# An Antibody at the Glycine Patch of a Bacterial Acyltransferase

Let's begin with a glycine. It sits among acidic residues on our target, and with no side chain, it leaves its backbone open to an approaching antibody. The target is the dihydrolipoamide acyltransferase component of a bacterial branched-chain alpha-keto acid dehydrogenase complex.

The target sequence: MAEISFPLPDLGEGLIDATVLEWIVAVGDQVERNQPLVEVETTKSSLELPSPQAGKVLRIHGEPGDTINVGEELIVFEVADDTAGIVGTVPQEAAPKRRVRLSANLDED

The starting antibody Fv: VH: EVQLVESGGGLVQPGRSLRLSCAASGFDFSKKAMHWVRQAPGKGLEWVSGIISRGTRTDYADSVKGRFTISRDNAKNSLYLQMNSLRAEDTALYYCAKRFYYDLTTGKAISYWGQGTLVTVSS VL: DIQMTQSPSSLSASVGDRVTITCRASQSIRNKLNWFQHKPGKAPKLLIYGASSLNSGVPSRFSGSGSGTDFTLTISSLQPEDFATYYCQQYVGVLARTFGQGTKLEIK

In silico complex, binder last:
Amino acid sequence: MAEISFPLPDLGEGLIDATVLEWIVAVGDQVERNQPLVEVETTKSSLELPSPQAGKVLRIHGEPGDTINVGEELIVFEVADDTAGIVGTVPQEAAPKRRVRLSANLDED
Amino acid sequence: EVQLVESGGGLVQPGRSLRLSCAASGFDFSKKAMHWVRQAPGKGLEWVSGIISRGTRTDYADSVKGRFTISRDNAKNSLYLQMNSLRAEDTALYYCAKRFYYDLTTGKAISYWGQGTLVTVSS
Amino acid sequence: DIQMTQSPSSLSASVGDRVTITCRASQSIRNKLNWFQHKPGKAPKLLIYGASSLNSGVPSRFSGSGSGTDFTLTISSLQPEDFATYYCQQYVGVLARTFGQGTKLEIK
């Protein structure tokens, strides 16, 4: 089993962060592709962020009321090794590691 | 290291006002929701108020709504509690606090509390 | 407002005993429950988050269980340093963080 990290995605031009309103999933949950993960708020609106793939939730980042920057680690999944970097993703990101982070070794914000 | 330092407590008469401050350091204060929690002598912990990182949403315990106002100044890394129309039952040690889900530095959930500032409301 | 009710209000036990403290929410909070330990003169210490997740540095004798409205904190083998007051806290909404009234644990 491998870990794969997903950052807060690009939310559109000019938006650089979002505030967590509510986590819809919890650590330990098995989620499917497109399943709602978290409701966030931007300067314009609130939205639900969908899961980019199936997996078991290992970690979540940001308590309700916290702000996370686009590109910072939002959620980490456990996935089967043969699917870690293949389905619906840019290759190379998941290739050699059990755990993939967008900003590996990023200092705490 | 994370530090939260409360100040502004003291002895005041009922009906008066006080403003509490909490100075934060060791983390990106502007990205975190913050809370005030109090403990009256001989009583349990009571959540008083919270404010989201941007400061645009606040919430209050029913016991203080309309009398207390939480605010923050992210440029100064400071959290405030304006306490108006103080009552004897507001006597308590007041803490500022925050909590992380899976803090990026530690990868663990962490709860940080200050040492508290004492407010005594008495004639 | 979500009400949190702890039971018992106080408890005496001997070193080595298994201790169980319960917490009931007035409505479902799913797994959004913290357990805190609070000792006189100290800041409250987070023991358990998400109802059952053990916080870093907390001894494995502490465990949490439950979901929905009914939750349990268990200390499997009580130690002298576990003398404290224990609180549950809900965190289901964006900001409100209601505590239970506390359970004072006294060591015989």

Every structure and binding effect here is computed by a predictive model, and none is measured. Numbering runs sequentially along each chain.

Our glycine is G65. Heavy-chain A33, I52 and S53 gather around it, while heavy-chain K31, R54 and R57 and light-chain R30 pair with target acids. We compare each trial with the working design, the best so far.

## Around G65 and L21

Trial 1 makes two heavy-chain edits, I to N at position 52 and F to Y at position 100. I52 rests against the target's G65, and F100 grazes E63. Predicted affinity falls. Both contacts survive, so they explain little, though a polar amide may cover the glycine less well than isoleucine does.

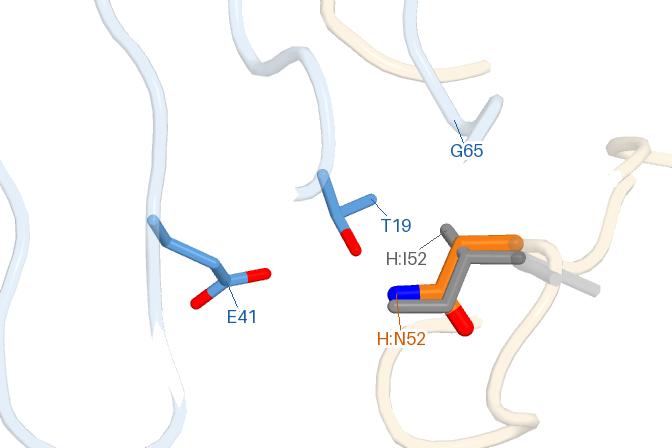
Heavy-chain I to N at position 52 near T19, E41 and G65, with the old side chain gray, the new one orange and target residues blue. Only one of the repeated predictions is pictured each time, with dashes for its possible hydrogen bonds; the text follows the consensus of the predictions, so the two can differ.

Trial 2 takes us to the light chain: G to F at position 93 and V to Y at position 94. The glycine brushes the target's P64, and the valine leans on L21. The calculation strongly disfavors the pair. No reliable pose emerges, perhaps because two rings crowd this loop.

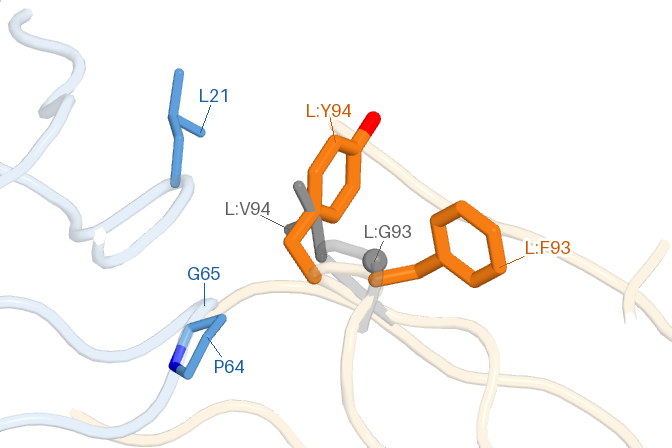
Light-chain G to F at position 93 and V to Y at position 94, with target L21, P64 and G65.

In trial 3, the heavy chain changes A to T at position 33 and S to V at position 53. A33 lies against the target's G65, its backbone hydrogen-bonded to D66, while S53 hydrogen-bonds to G65 and T67. Computed binding goes down sharply. The model cannot place the antibody with confidence. Added branching in a snug spot, or the lost hydroxyl, could be responsible.

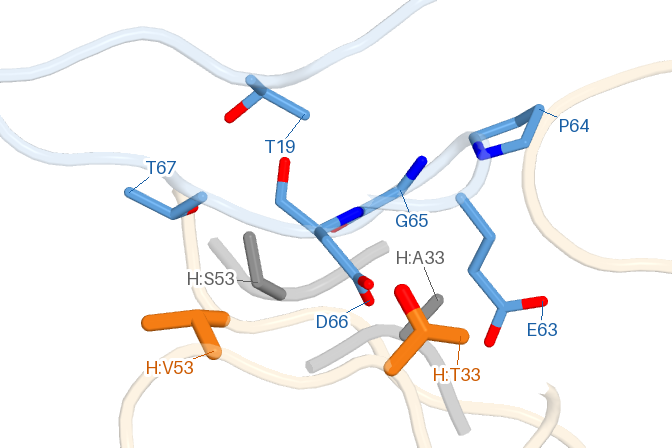
Heavy-chain A to T at position 33 and S to V at position 53, with target G65, D66 and T67.

## The R59 strand and the V27 edge

Trial 4 combines heavy-chain Y to F at position 102 with light-chain S to T at position 53. The tyrosine lies on the target's R59 and I60; the serine has no steady partner. Predicted affinity rises, and both edits enter the working design. The pose shifts, with F102 against R59 and H61 and T53 just reaching V27. A ring without its hydroxyl may settle better here, but either edit could account for the gain.

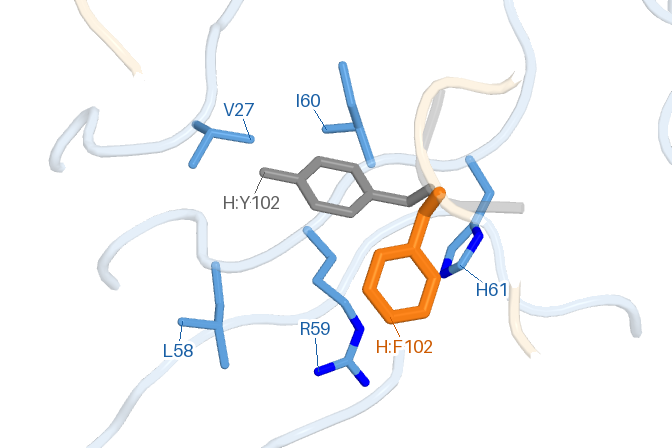
Heavy-chain Y to F at position 102, with target R59, I60 and H61.

Trial 5 has two light-chain edits, Y to L at position 49 and G to L at position 93. The old residues lightly touch the target's V27 and P64, respectively. By the score, this design is far inferior. L49 loses V27, and L93 still only grazes P64. Such small changes hardly explain the drop, though the loop may need glycine's flexibility.

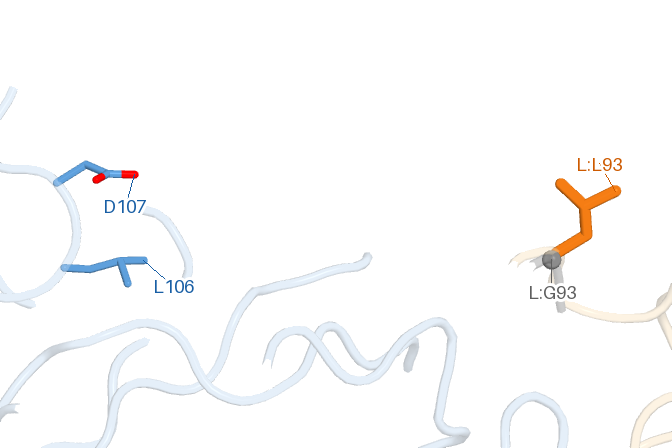
Light-chain G to L at position 93, with target L106 and D107.

## The D66 turn and the W23 backbone

Trial 6 edits position 32 in both chains: K to S in the heavy chain and K to E in the light. The heavy-chain lysine forms a salt bridge with the target's D66, and the light-chain lysine hydrogen-bonds to the W23 backbone. Predicted affinity falls steeply. No dependable pose remains. Trading two positive charges for one negative probably suits this acidic surface poorly.

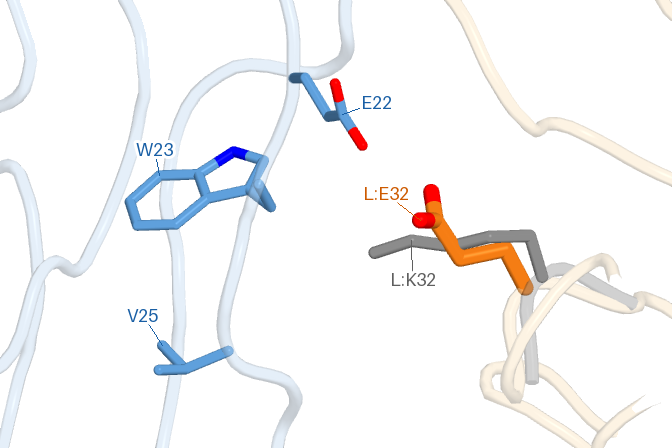
Light-chain K to E at position 32, with target E22, W23 and V25.

For trial 7, we have heavy-chain S to N at position 53 and light-chain S to Q at position 28. The first serine hydrogen-bonds to the target's G65 and T67; the second makes no lasting contact. The result is heavily disfavored by the calculation. The pose becomes uncertain, and I suspect asparagine fits poorly where a short hydroxyl sits close to the backbone.

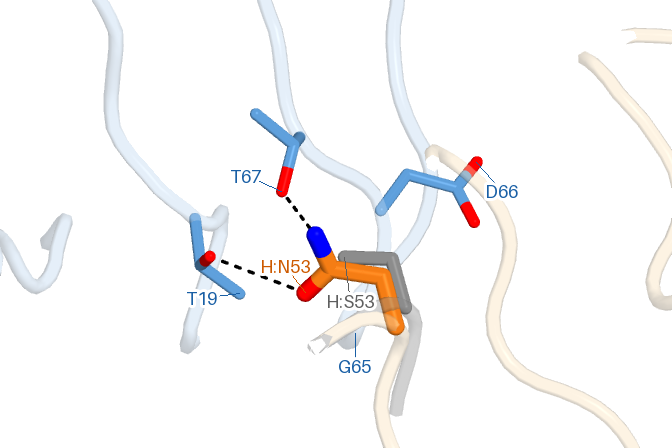
Heavy-chain S to N at position 53, with target T19, G65, D66 and T67.

## Along I60 and H61

Trial 8 makes three heavy-chain edits: Y to K at position 101, F to E at position 102 and L to T at position 104. Y101 now spans the target's W23, I60 and G62 through P64. F102 covers R59 and H61, and L104 also meets H61. Computed binding stays about level, so the working design stands. The antibody repositions, with K101 against target E63 and N105, E102 grazing E63 and T104 grazing V27. This different arrangement may compensate for the lost rings.

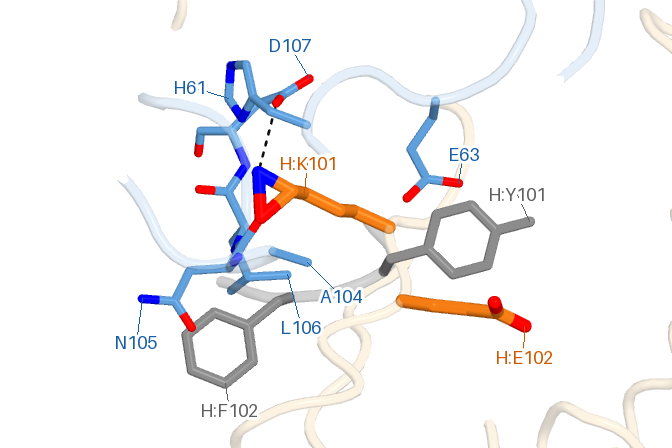
Heavy-chain Y to K at position 101 and F to E at position 102, with the old binder laid onto the new pose near target H61, E63 and N105.

Trial 9 changes heavy-chain I to V at position 52 and F to I at position 102. These residues contact the target's G65 and the R59 and H61 pair, respectively. The design is inferior by the score. V52 keeps G65, but I102 only skims I60 and H61. In this pose, a branched side chain seems a weak substitute for a flat ring.

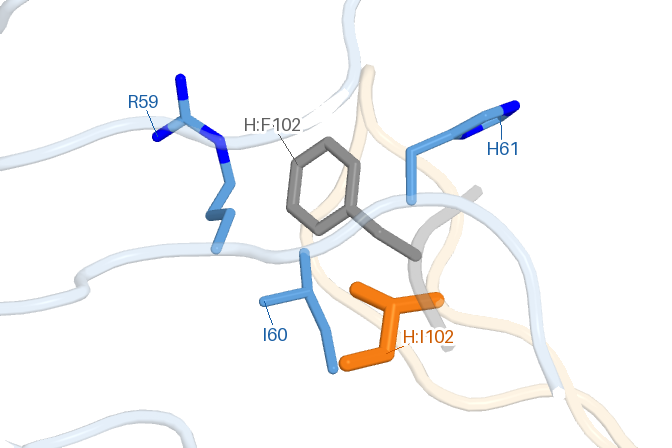
Heavy-chain F to I at position 102, with target R59, I60 and H61.

## From T67 across to P64

Trial 10 brings three heavy-chain edits: S to T at position 53, R to D at position 54 and L to S at position 104. S53 bonds to the target's G65 and T67, R54 pairs with D17 and hydrogen-bonds to T19, and L104 touches H61. Computed binding goes up, and we keep all three. T53 presses against D66 and T67, retaining a hydrogen bond to T67, while D54 and S104 have no steady partners. Light-chain R97 gains a hydrogen bond to the P64 backbone. Tighter packing may outweigh the lost salt bridge, though no edit is isolated.

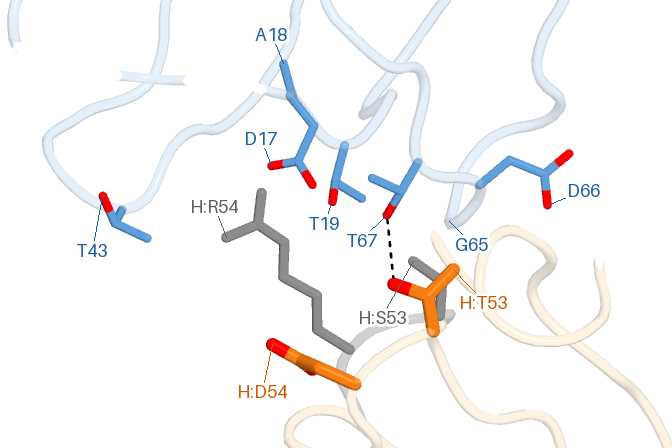
Heavy-chain S to T at position 53 and R to D at position 54, with target D17, T19, D66 and T67.

In trial 11, the light chain takes N to D at position 31 and V to L at position 94. N31 brushes the target's A26, and V94 rests on L21. The calculation favors this pair, and it joins the working design. D31 still brushes A26, L94 lightly touches V20, L21, P64 and G65, and heavy-chain Y101 loses P64. Leucine's reach may help, but these faint contacts offer no firm explanation.

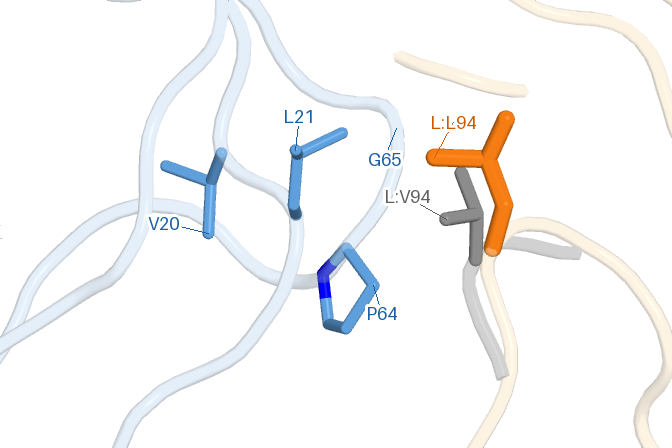
Light-chain V to L at position 94, with target V20, L21, P64 and G65.

Trial 12 changes light-chain K to S at position 32 and R to H at position 97. The old residues hydrogen-bond to the target backbone at W23 and P64, respectively. Down goes computed binding, by a wide margin. Both bonds vanish, probably because the replacements are too short. Light-chain D31 also lies near the like-charged target D29, and heavy-chain K98 loses its packing against E63, although heavy-chain K32 regains a salt bridge to D66.

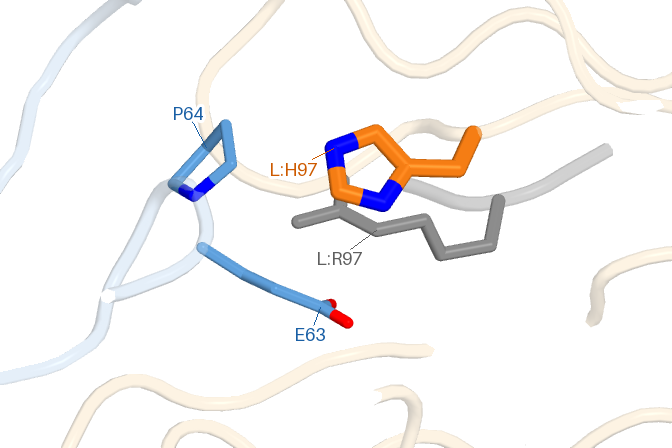
Light-chain R to H at position 97, with target E63 and P64.

## Around E63 and D66

Trial 13 makes the heavy-chain edits Y to H at position 101 and F to E at position 102. Y101 contacts the target's W23, I60, G62 and E63, while F102 covers R59 and H61. Predicted affinity falls a long way. H101 keeps only I60 and E63, E102 meets R59 and makes a backbone hydrogen bond to H61, and heavy-chain K98 no longer packs against E63. Without the repositioning of trial 8, lost aromatic surface appears costly.

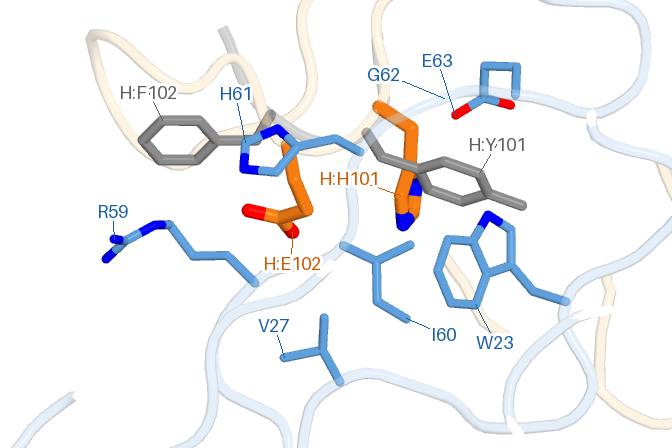
Heavy-chain Y to H at position 101 and F to E at position 102, with target W23, R59, I60, H61 and E63.

Trial 14 changes heavy-chain K to A at position 31 and K to Y at position 32. K31 pairs with the target's D17 and hydrogen-bonds to N69 and the T67 backbone; K32 only grazes D66. The score finds this design greatly inferior. There is no trustworthy pose to inspect. Losing the well-connected K31 is a plausible cause, though tyrosine may contribute.

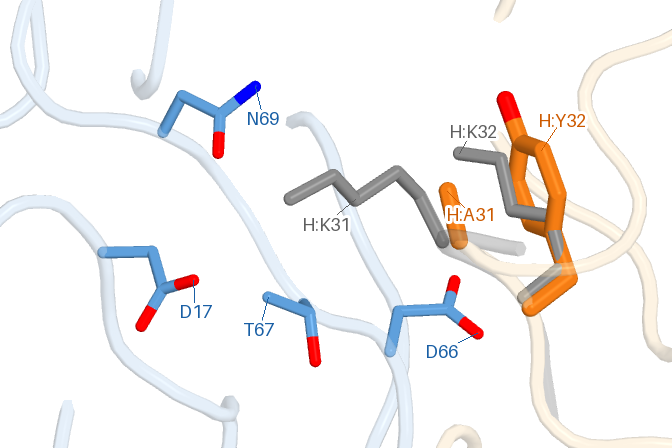
Heavy-chain K to A at position 31 and K to Y at position 32, with target D17, D66, T67 and N69.

Trial 15 pairs heavy-chain K to N at position 32 with light-chain S to W at position 56. The lysine skims the target's D66, and the serine has no regular contact. The calculation disfavors the pair. N32 still skims D66, and W56 finds no partner. Heavy-chain Y101 gains H61, while heavy-chain K98 loses its packing against E63. The lysine's charge may matter even without close contact.

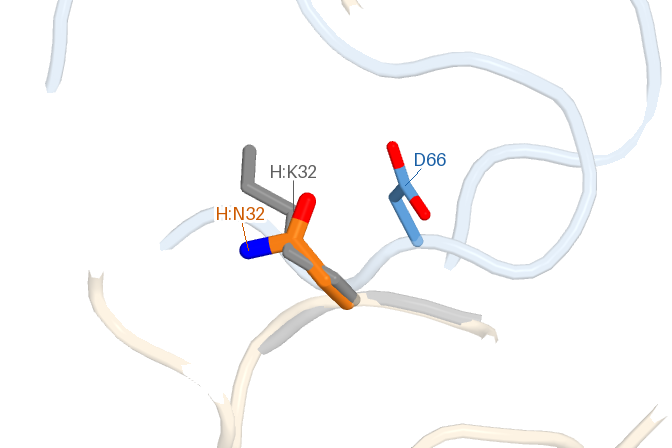
Heavy-chain K to N at position 32, with target D66.

Trial 16 changes heavy-chain T to S at position 53 and R to L at position 99. T53 lies against the target's D66 and T67, and R99 forms a salt bridge with E63. Computed binding goes down. S53 recovers hydrogen bonds to G65, but L99 scarcely reaches E63, and heavy-chain Y101 loses I60 and G62. Light-chain R97 picks up a salt bridge to E63, apparently too little to offset the losses.

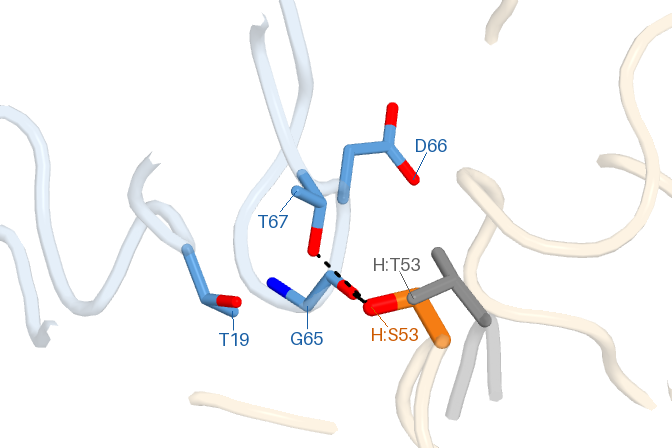
Heavy-chain T to S at position 53, with target T19, G65, D66 and T67.

## The whole interface

The best design comes from trial 11. It carries heavy-chain T53, D54, F102 and S104 and light-chain D31, T53 and L94. Its predicted affinity is far above the starting design's, and its interface is modelled with confidence.

Its sequence: VH: EVQLVESGGGLVQPGRSLRLSCAASGFDFSKKAMHWVRQAPGKGLEWVSGIITDGTRTDYADSVKGRFTISRDNAKNSLYLQMNSLRAEDTALYYCAKRFYFDSTTGKAISYWGQGTLVTVSS VL: DIQMTQSPSSLSASVGDRVTITCRASQSIRDKLNWFQHKPGKAPKLLIYGASTLNSGVPSRFSGSGSGTDFTLTISSLQPEDFATYYCQQYVGLLARTFGQGTKLEIK

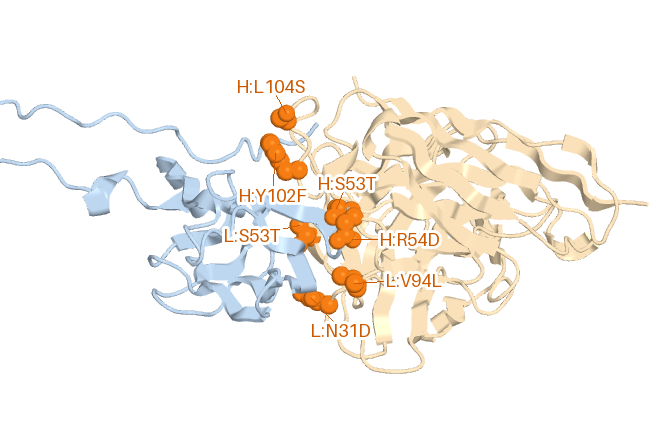
The final complex, target pale blue and antibody pale orange, with side chains that differ from the start as orange spheres.

So what does this target want? The predictions favor positive charges facing its acids: heavy-chain K31 at D17, R57 at E41, K98 at E63 and D66, and R99 at E63, plus light-chain R30 at E22. They also favor long hydrogen-bond donors, light-chain K32 and R97, reaching the backbone at W23 and P64.

Around G65, the preferred heavy-chain residues are a small alanine at 33, a hydrophobic isoleucine at 52 and a short hydroxyl-bearing residue at 53. In this pose, heavy-chain Y101 and F102 provide aromatic cover for W23 and the stretch from R59 to E63, while light-chain Y49 and T53 rest on V27.

Because the edits come in groups, individual preferences remain inferences. With that caution, the predictions favor keeping bulk out of light-chain position 93, valine and asparagine out of heavy-chain position 53, and a lysine at position 32 of both chains. Heavy-chain R54 proves dispensable in its combination, but otherwise, avoid stripping positive charge from this acidic face.